# Shaping a nanobody against a TIGR01244 family phosphatase

The target is a TIGR01244 family phosphatase from Oceanospirillales.

Target sequence: MKYQALSPRYAVAPQIEPQDVTTIKSDGFSIVICNRPDGEVDGQPSADSIRAACEEAGLTFEFCPMTGPNADPADVARLRELLQGESKIFAYCRTGNRSSVFYQLAQE

Starting nanobody: QVQLQESGGGLVQAGGSLRLSCAASGSSIRNDIAGWYRQAPGKQREFVAISYKSIKVYAGSVKGRFTISRDNAKNTVYLQMNSLEPEDTAVYYCNVERGTDNYWGQGTQVTVSA

A model of the two together, with the target as the first chain:
């Protein structure tokens, strides 16, 4: 499974499948963030299916959908809060681009 | 619809510089996420840089050496590549993301010789 680390504790990826969650856990991530709204394309795994896989694996799941490069201020504040801790965060959307913007918004 | 055309690739010696351009046509990309990815032979396509308004994000391997920028009047995205290393050898692809739409160019070859 391919992802790109933007920092020691934050990585971005394109869309994942529920079965990828076990690899995400084994790589030391404990928080998964979905930046992709449901229903963007046919056959897209739902956020709830990824949430269920995360909960089964003991990972925290955060749903922070972005319809473009803008994020809900509450979601950005939530990411800032998570970044103050020590957990490794895995964020995904369609390509990883929105998840990268999300990280940078939290740095401002 | 947006069409993307990359240019500026070529052969350069290690330590050198290149500037890639991605000219977009069809509609303005000023409000879209635009960026660069690259693919070396036998490897998967990997993230290089993205730009959205004042936001710029870089892959760790290129941070400090590459700079993404835009000229909205020309509807063009640039990648300034300095201190090039042989490991930067790849086909570089322009990418624009607009909601559910994802546009790619055909790529431009960058080859860095030792």
């Amino acid at each position: 499974m391919k992802y790109q680390a933007l920092s020691p504790r934050y990585a971005v990826a394109p869309q994942i499948e529920p079965q990828d969650v076990t690899t995400i856990k084994s790589d030391g991530f404990s928080i998964v963030i979905c930046n992709r709204p449901d229903g963007e394309v046919d056959g897209q795994p739902s956020a709830d299916s990824i949430r269920a896989a995360c909960e089964e694996a003991g990972l925290t799941f955060e749903f922070c959908p972005m319809t473009g490069p803008n994020a809900d201020p509450a979601d950005v504040a939530r990411l800032r809060e998570l970044l103050q801790g020590e957990s490794k965060i895995f964020a995904y959307c369609r390509t990883g681009n929105r998840s990268s913007v999300f990280y940078q918004l939290a740095q401002e | 619809q947006v069409q993307l055309q990359e240019s500026g690739g070529g052969l350069v010696q290690a330590g050198g510089s290149l500037r890639l351009s991605c000219a977009a046509s069809g509609s303005s990309i000023r409000n879209d996420i635009a960026g660069w990815y690259r693919q070396a032979p036998g490897k998967q396509r990997e993230f290089v840089a993205i730009s959205y308004k004042s936001i710029k994000v870089y892959a760790g391997s290129v941070k400090g050496r590459f700079t993404i920028s835009r000229d909205n009047a020309k509807n063009t995205v640039y990648l300034q590549m300095n201190s090039l290393e042989p490991e930067d050898t790849a086909v570089y692809y322009c990418n624009v993301e607009r909601g559910t739409d994802n546009y790619w160019g055909q790529g431009t070859q960058v080859t860095v010789s030792a």

Nothing here is measured in the lab: both the structures and the effects on binding are computational predictions.

## The CDR3 flank and the CDR2 surface

The first mutant is N102L in the binder's CDR3 (residues are numbered sequentially along each chain, not by an antibody scheme). The asparagine only grazes target R94 and T95. Predicted affinity is about the same, so the starting nanobody remains the working design. Leucine rests more fully against both residues, and binder E46 gains a salt bridge to target K2, but these contacts bring no clear benefit here.

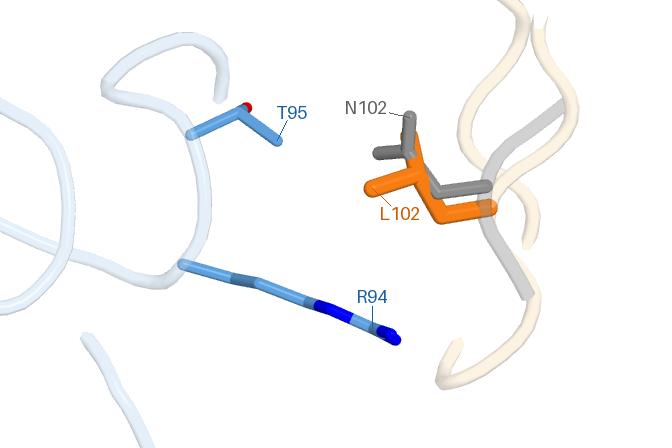
N102L is shown with the old side chain in gray, the new one in orange, and target R94 and T95 in blue. In every panel, a dashed line is a polar contact in that particular model; a bond that most other predictions lack is treated as absent in the text.

In CDR2, Y52N replaces a tyrosine that lies against target P69. Predicted affinity is much lower, and the mutant cannot be placed on the target with confidence. Aromatic rings pair well with proline, and a short, polar asparagine probably cannot supply the same surface.

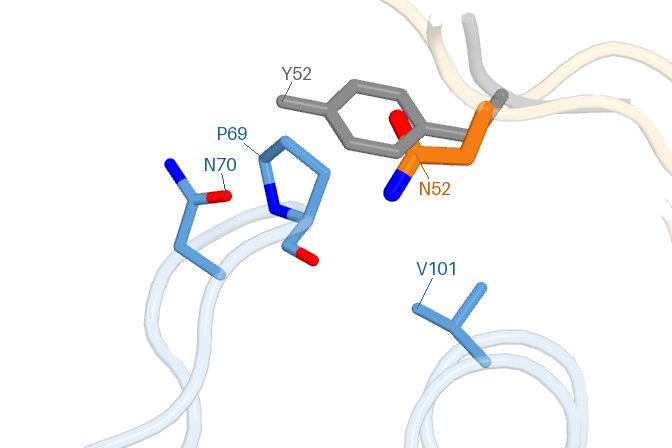
Y52N appears beside target P69, N70 and V101.

V57S changes another CDR2 residue, a valine touching target L6 and S100. The result is lower predicted affinity. There is no reliable bound structure to inspect, but serine is smaller and more polar, so a loss of nonpolar contact is a plausible cause.

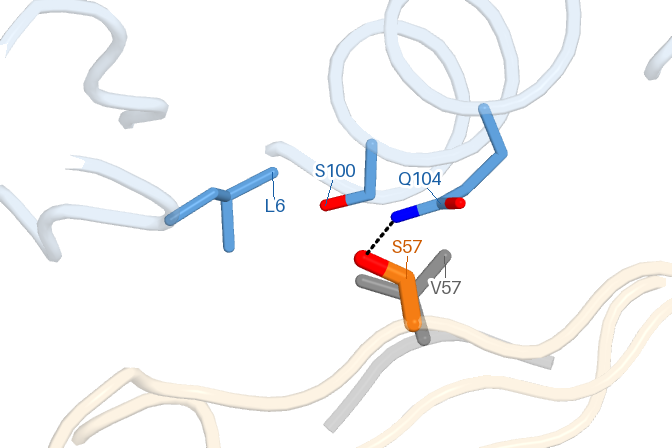
V57S is shown with target L6, S100 and Q104.

Back in CDR3, D101N removes the charge from an aspartate that just brushes target R94. Predicted affinity hardly moves, and the change is not kept. The asparagine has no consistent partner on the target, while binder E46 again pairs with target K2. The negative charge at binder position 101 seems to matter little.

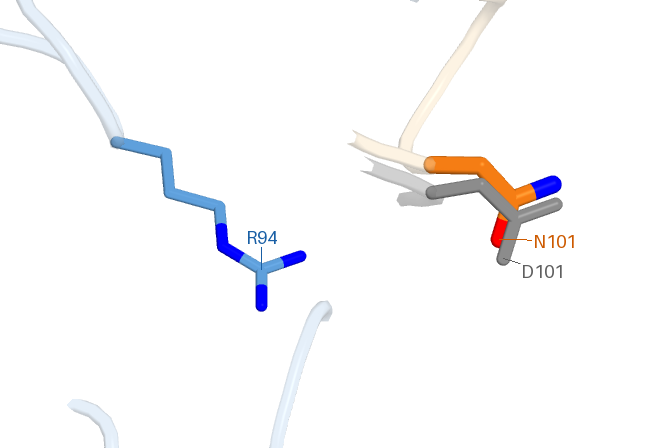
D101N sits near target R94.

V57L returns to the valine against target L6 and S100, this time adding a carbon. Predicted affinity is lower, and the binding arrangement is uncertain. Taken with the serine result, this suggests that the site selects for valine's compact, branched shape as well as its nonpolar character.

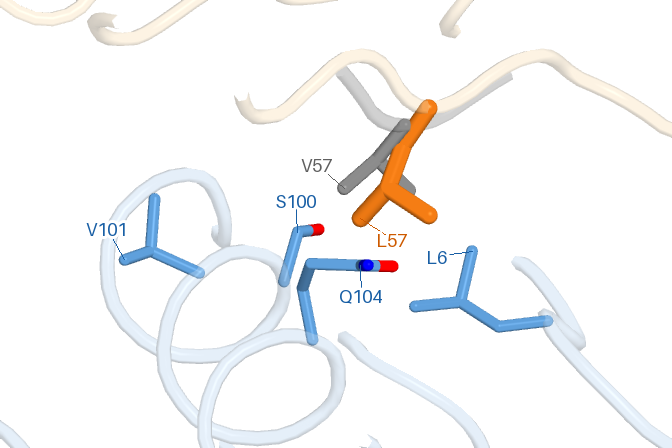
V57L is drawn with target L6, S100, V101 and Q104.

## CDR3 and the target loop around E40

T100R replaces a threonine that leans on target E40 and hydrogen bonds through its backbone to target R94. Predicted affinity is higher, and this mutant becomes the working design. Arginine keeps those contacts and adds hydrogen bonding to the backbone of target G39 and E40, while binder Y52 picks up target V101. The likely advantage is reach: a long side chain tipped with hydrogen bond donors can get to the loop's carbonyls. Despite the opposite charges, no salt bridge to target E40 appears.

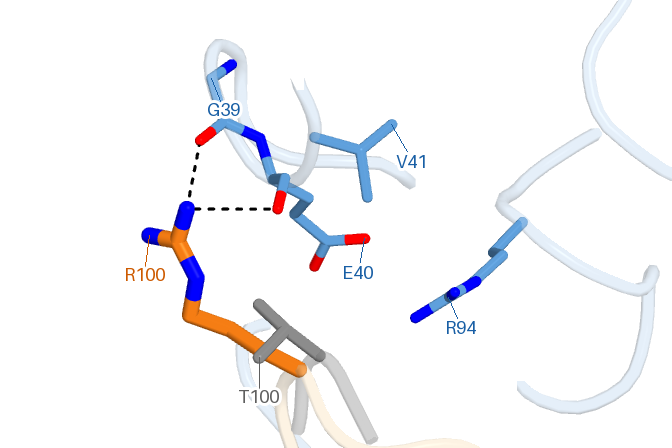
T100R is shown among target G39, E40, V41 and R94.

## CDR2 along the target helix

I55L swaps in an isomer for the isoleucine that sits against Q104 and L105 of the target helix. Predicted affinity comes out lower. Leucine touches target V101 and Q104 but no longer L105, and binder V57 loses its contact with target S100. Moving the branch point apparently changes how this stretch of CDR2 meets the helix.

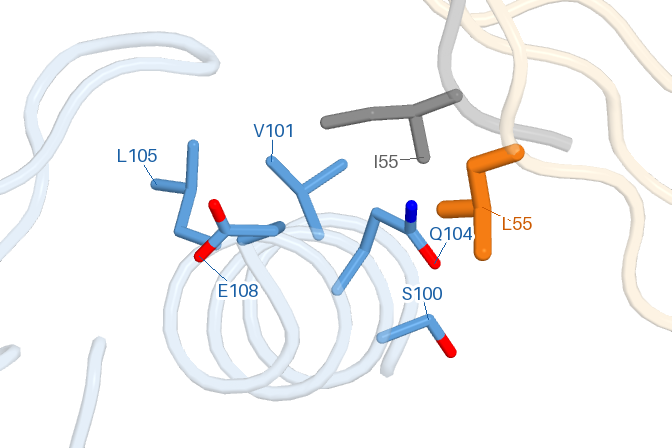
I55L appears with target S100, V101, Q104, L105 and E108.

I55E puts an acid in place of the same isoleucine, next to target Q104 and L105. This gives much lower predicted affinity, with no dependable placement of the binder. A carboxylate is costly to pull out of water, and a partly nonpolar patch of helix probably offers little in return.

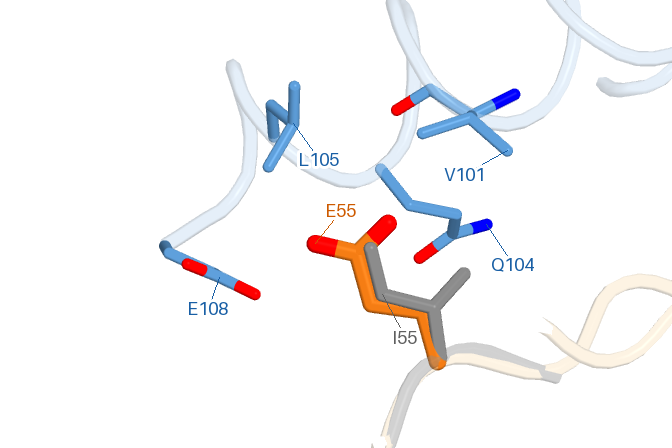
The I55E mutant is laid onto the earlier design's pose, beside target V101, Q104, L105 and E108.

## The base of CDR3 and target N97

N95T changes a binder asparagine that hydrogen bonds to target N97. Predicted affinity is much higher, so the change joins T100R in the working design.

The new threonine makes no lasting contact with the target itself. Instead, binder E97 settles against target T95 and N97 while losing its salt bridge to target R98, and the backbone of binder Y58 hydrogen bonds to target Q4. These shifts do not clearly explain so large a gain. One possibility is that threonine, which favors extended strands, helps set the shape of the loop from its base.

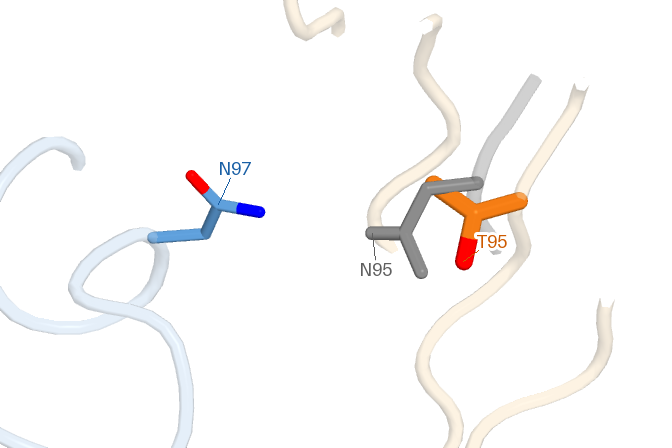
The binder's N95T change is shown with target N97.

E97D shortens the binder glutamate that now both rests on and hydrogen bonds to target T95 and N97. The mutant has higher predicted affinity and is carried forward. Aspartate keeps the hydrogen bonds without the close packing, and the link from binder Y58 to target Q4 disappears. A shorter side chain may make the same polar contacts with less flexibility to give up on binding.

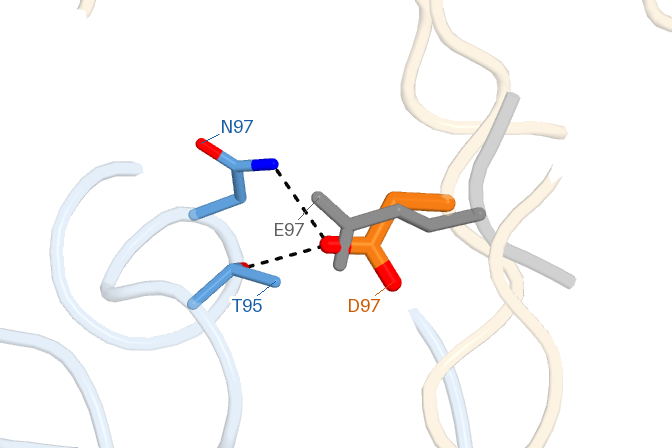
The binder's E97D change is drawn beside target T95 and N97.

## The CDR3 loop around target R94

R100F replaces the binder arginine, which at this stage hydrogen bonds to the backbone of target G39, lies against target E40 and bonds through its own backbone to target R94. Predicted affinity is much lower. Phenylalanine preserves the E40 and R94 contacts but cannot bond to G39, and a new hydrogen bond from binder Y37 to the backbone of target T95 does not compensate. Threonine also lacks the G39 bond, which supports the idea that arginine's polar tip matters more than its bulk.

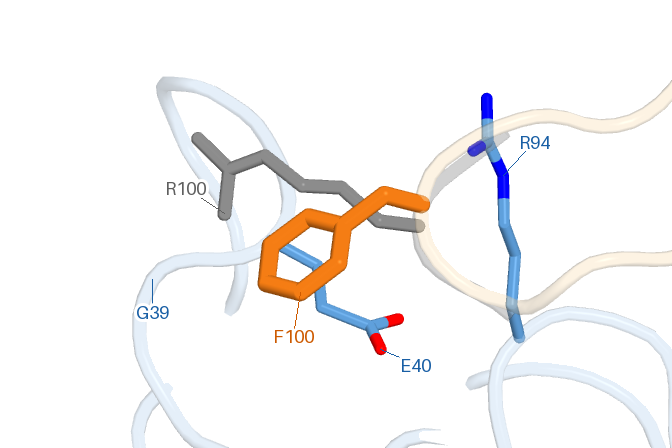
R100F appears with target G39, E40 and R94.

Next door, G99Y adds a large ring to a glycine whose backbone hydrogen bonds to target R94 and R98. The outcome is much lower predicted affinity. Tyrosine meets target T67, but the backbone bonds are gone. A side chain here probably keeps the loop from approaching closely, or from bending as glycine allows.

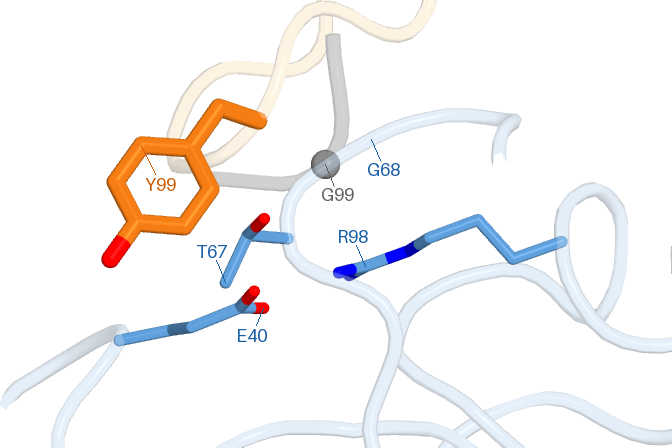
G99Y is shown with target E40, T67, G68 and R98.

G99E places a negative charge on that same glycine, beside its partners R94 and R98 on the target. Again, predicted affinity is much lower. Glutamate touches target T67 without pairing with either arginine, and the backbone bonds are lost, as is a hydrogen bond from binder Y52 to target N70. Binder Y37 gains contacts with target T95 and N97, and binder N102 with target R94. That such different side chains fare alike suggests the position depends on having none.

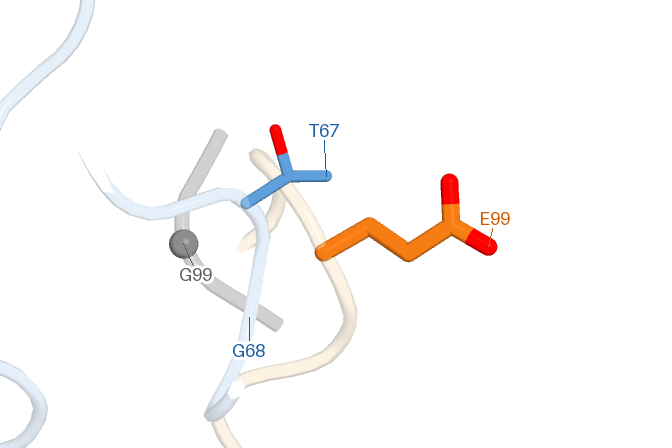
G99E is shown near target T67 and G68, with the old binder laid onto the new pose.

N102L is now made on the working design carrying N95T/E97D/T100R, where the asparagine still only skims target R94 and T95. This time predicted affinity is higher, and the change is kept. Leucine lies against both residues, just as it does in the starting background, so those contacts alone do not explain the difference. The other CDR3 changes may together position the loop so that this packing counts for more.

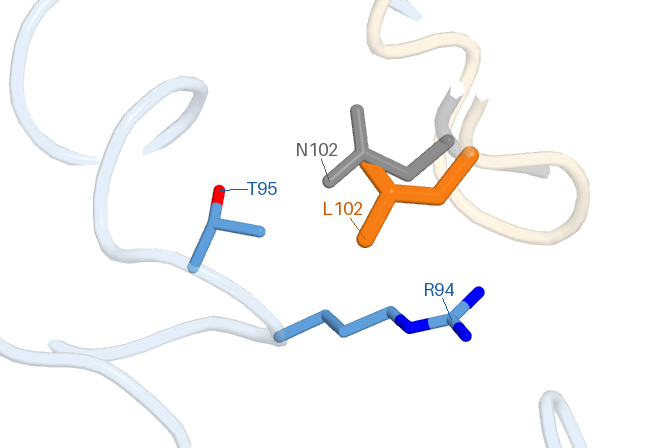
N102L is drawn next to target R94 and T95.

## CDR2 at target S100, Q104 and L105

V57H introduces a polar ring in place of the valine, which now touches target S100 and Q104. Predicted affinity is much lower. Histidine rests on target S100 and hydrogen bonds to its backbone, and binder Y58 regains its backbone bond to target Q4. However, the histidine misses target Q104, and binder I55 loses target L105. The ring may wedge CDR2 away from the helix, at a cost the added bonds cannot cover.

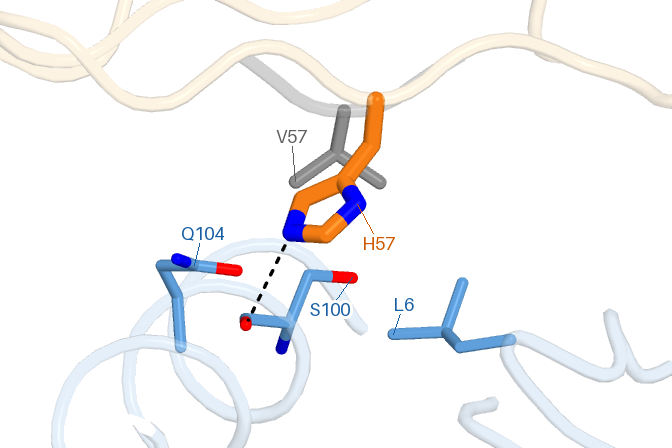
V57H appears beside target L6, S100 and Q104.

I55M trades the isoleucine on target Q104 and L105 for an unbranched, nonpolar side chain. Predicted affinity is essentially unchanged, and the working design keeps isoleucine. Methionine holds on to both target residues, probably because it is flexible enough to follow a surface that leucine fits less well.

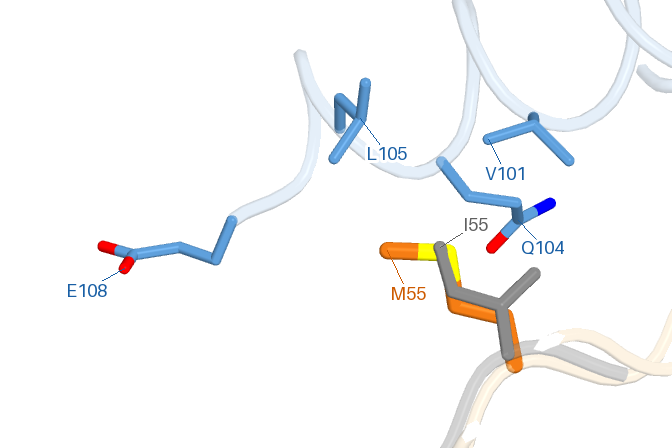
I55M is shown with target V101, Q104, L105 and E108.

## The interface as a whole

The best design overall carries N95T/E97D/T100R/N102L, all in CDR3. Its predicted affinity is much higher than that of the starting nanobody, and its interface is modelled with confidence.

Final sequence: QVQLQESGGGLVQAGGSLRLSCAASGSSIRNDIAGWYRQAPGKQREFVAISYKSIKVYAGSVKGRFTISRDNAKNTVYLQMNSLEPEDTAVYYCTVDRGRDLYWGQGTQVTVSA

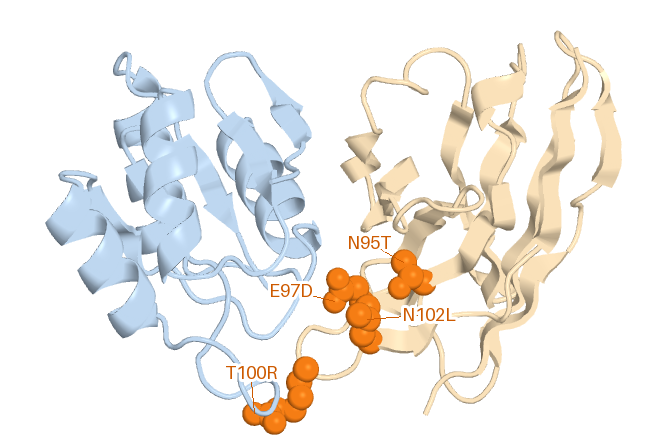
The whole final complex is shown with the target in pale blue, the binder in pale orange, and side chains that differ from the start as orange spheres.

Against the target's helix and P69 loop, the predictions favor a closely fitted, mostly nonpolar surface. On the binder, that means tyrosine at 52 for target P69, N70 and V101, isoleucine or methionine at 55 to reach target L105, and a compact valine at 57. Binder I33, Y37 and I50 gather around target N97, and binder F47 touches target Q4, though none of these is varied here.

In CDR3, the predictions favor threonine at 95, a short acid at 97 to hydrogen bond with target T95 and N97, and glycine at 99 for backbone contact with target R94. Binder position 100 does best with arginine reaching the backbone of target G39. With those in place, leucine at 102 adds useful packing.

The changes the predictions disfavor are a side chain at binder position 99, a nonpolar ring at 100, asparagine at 52, leucine or an acid at 55, and anything tried that is larger or more polar than valine at 57.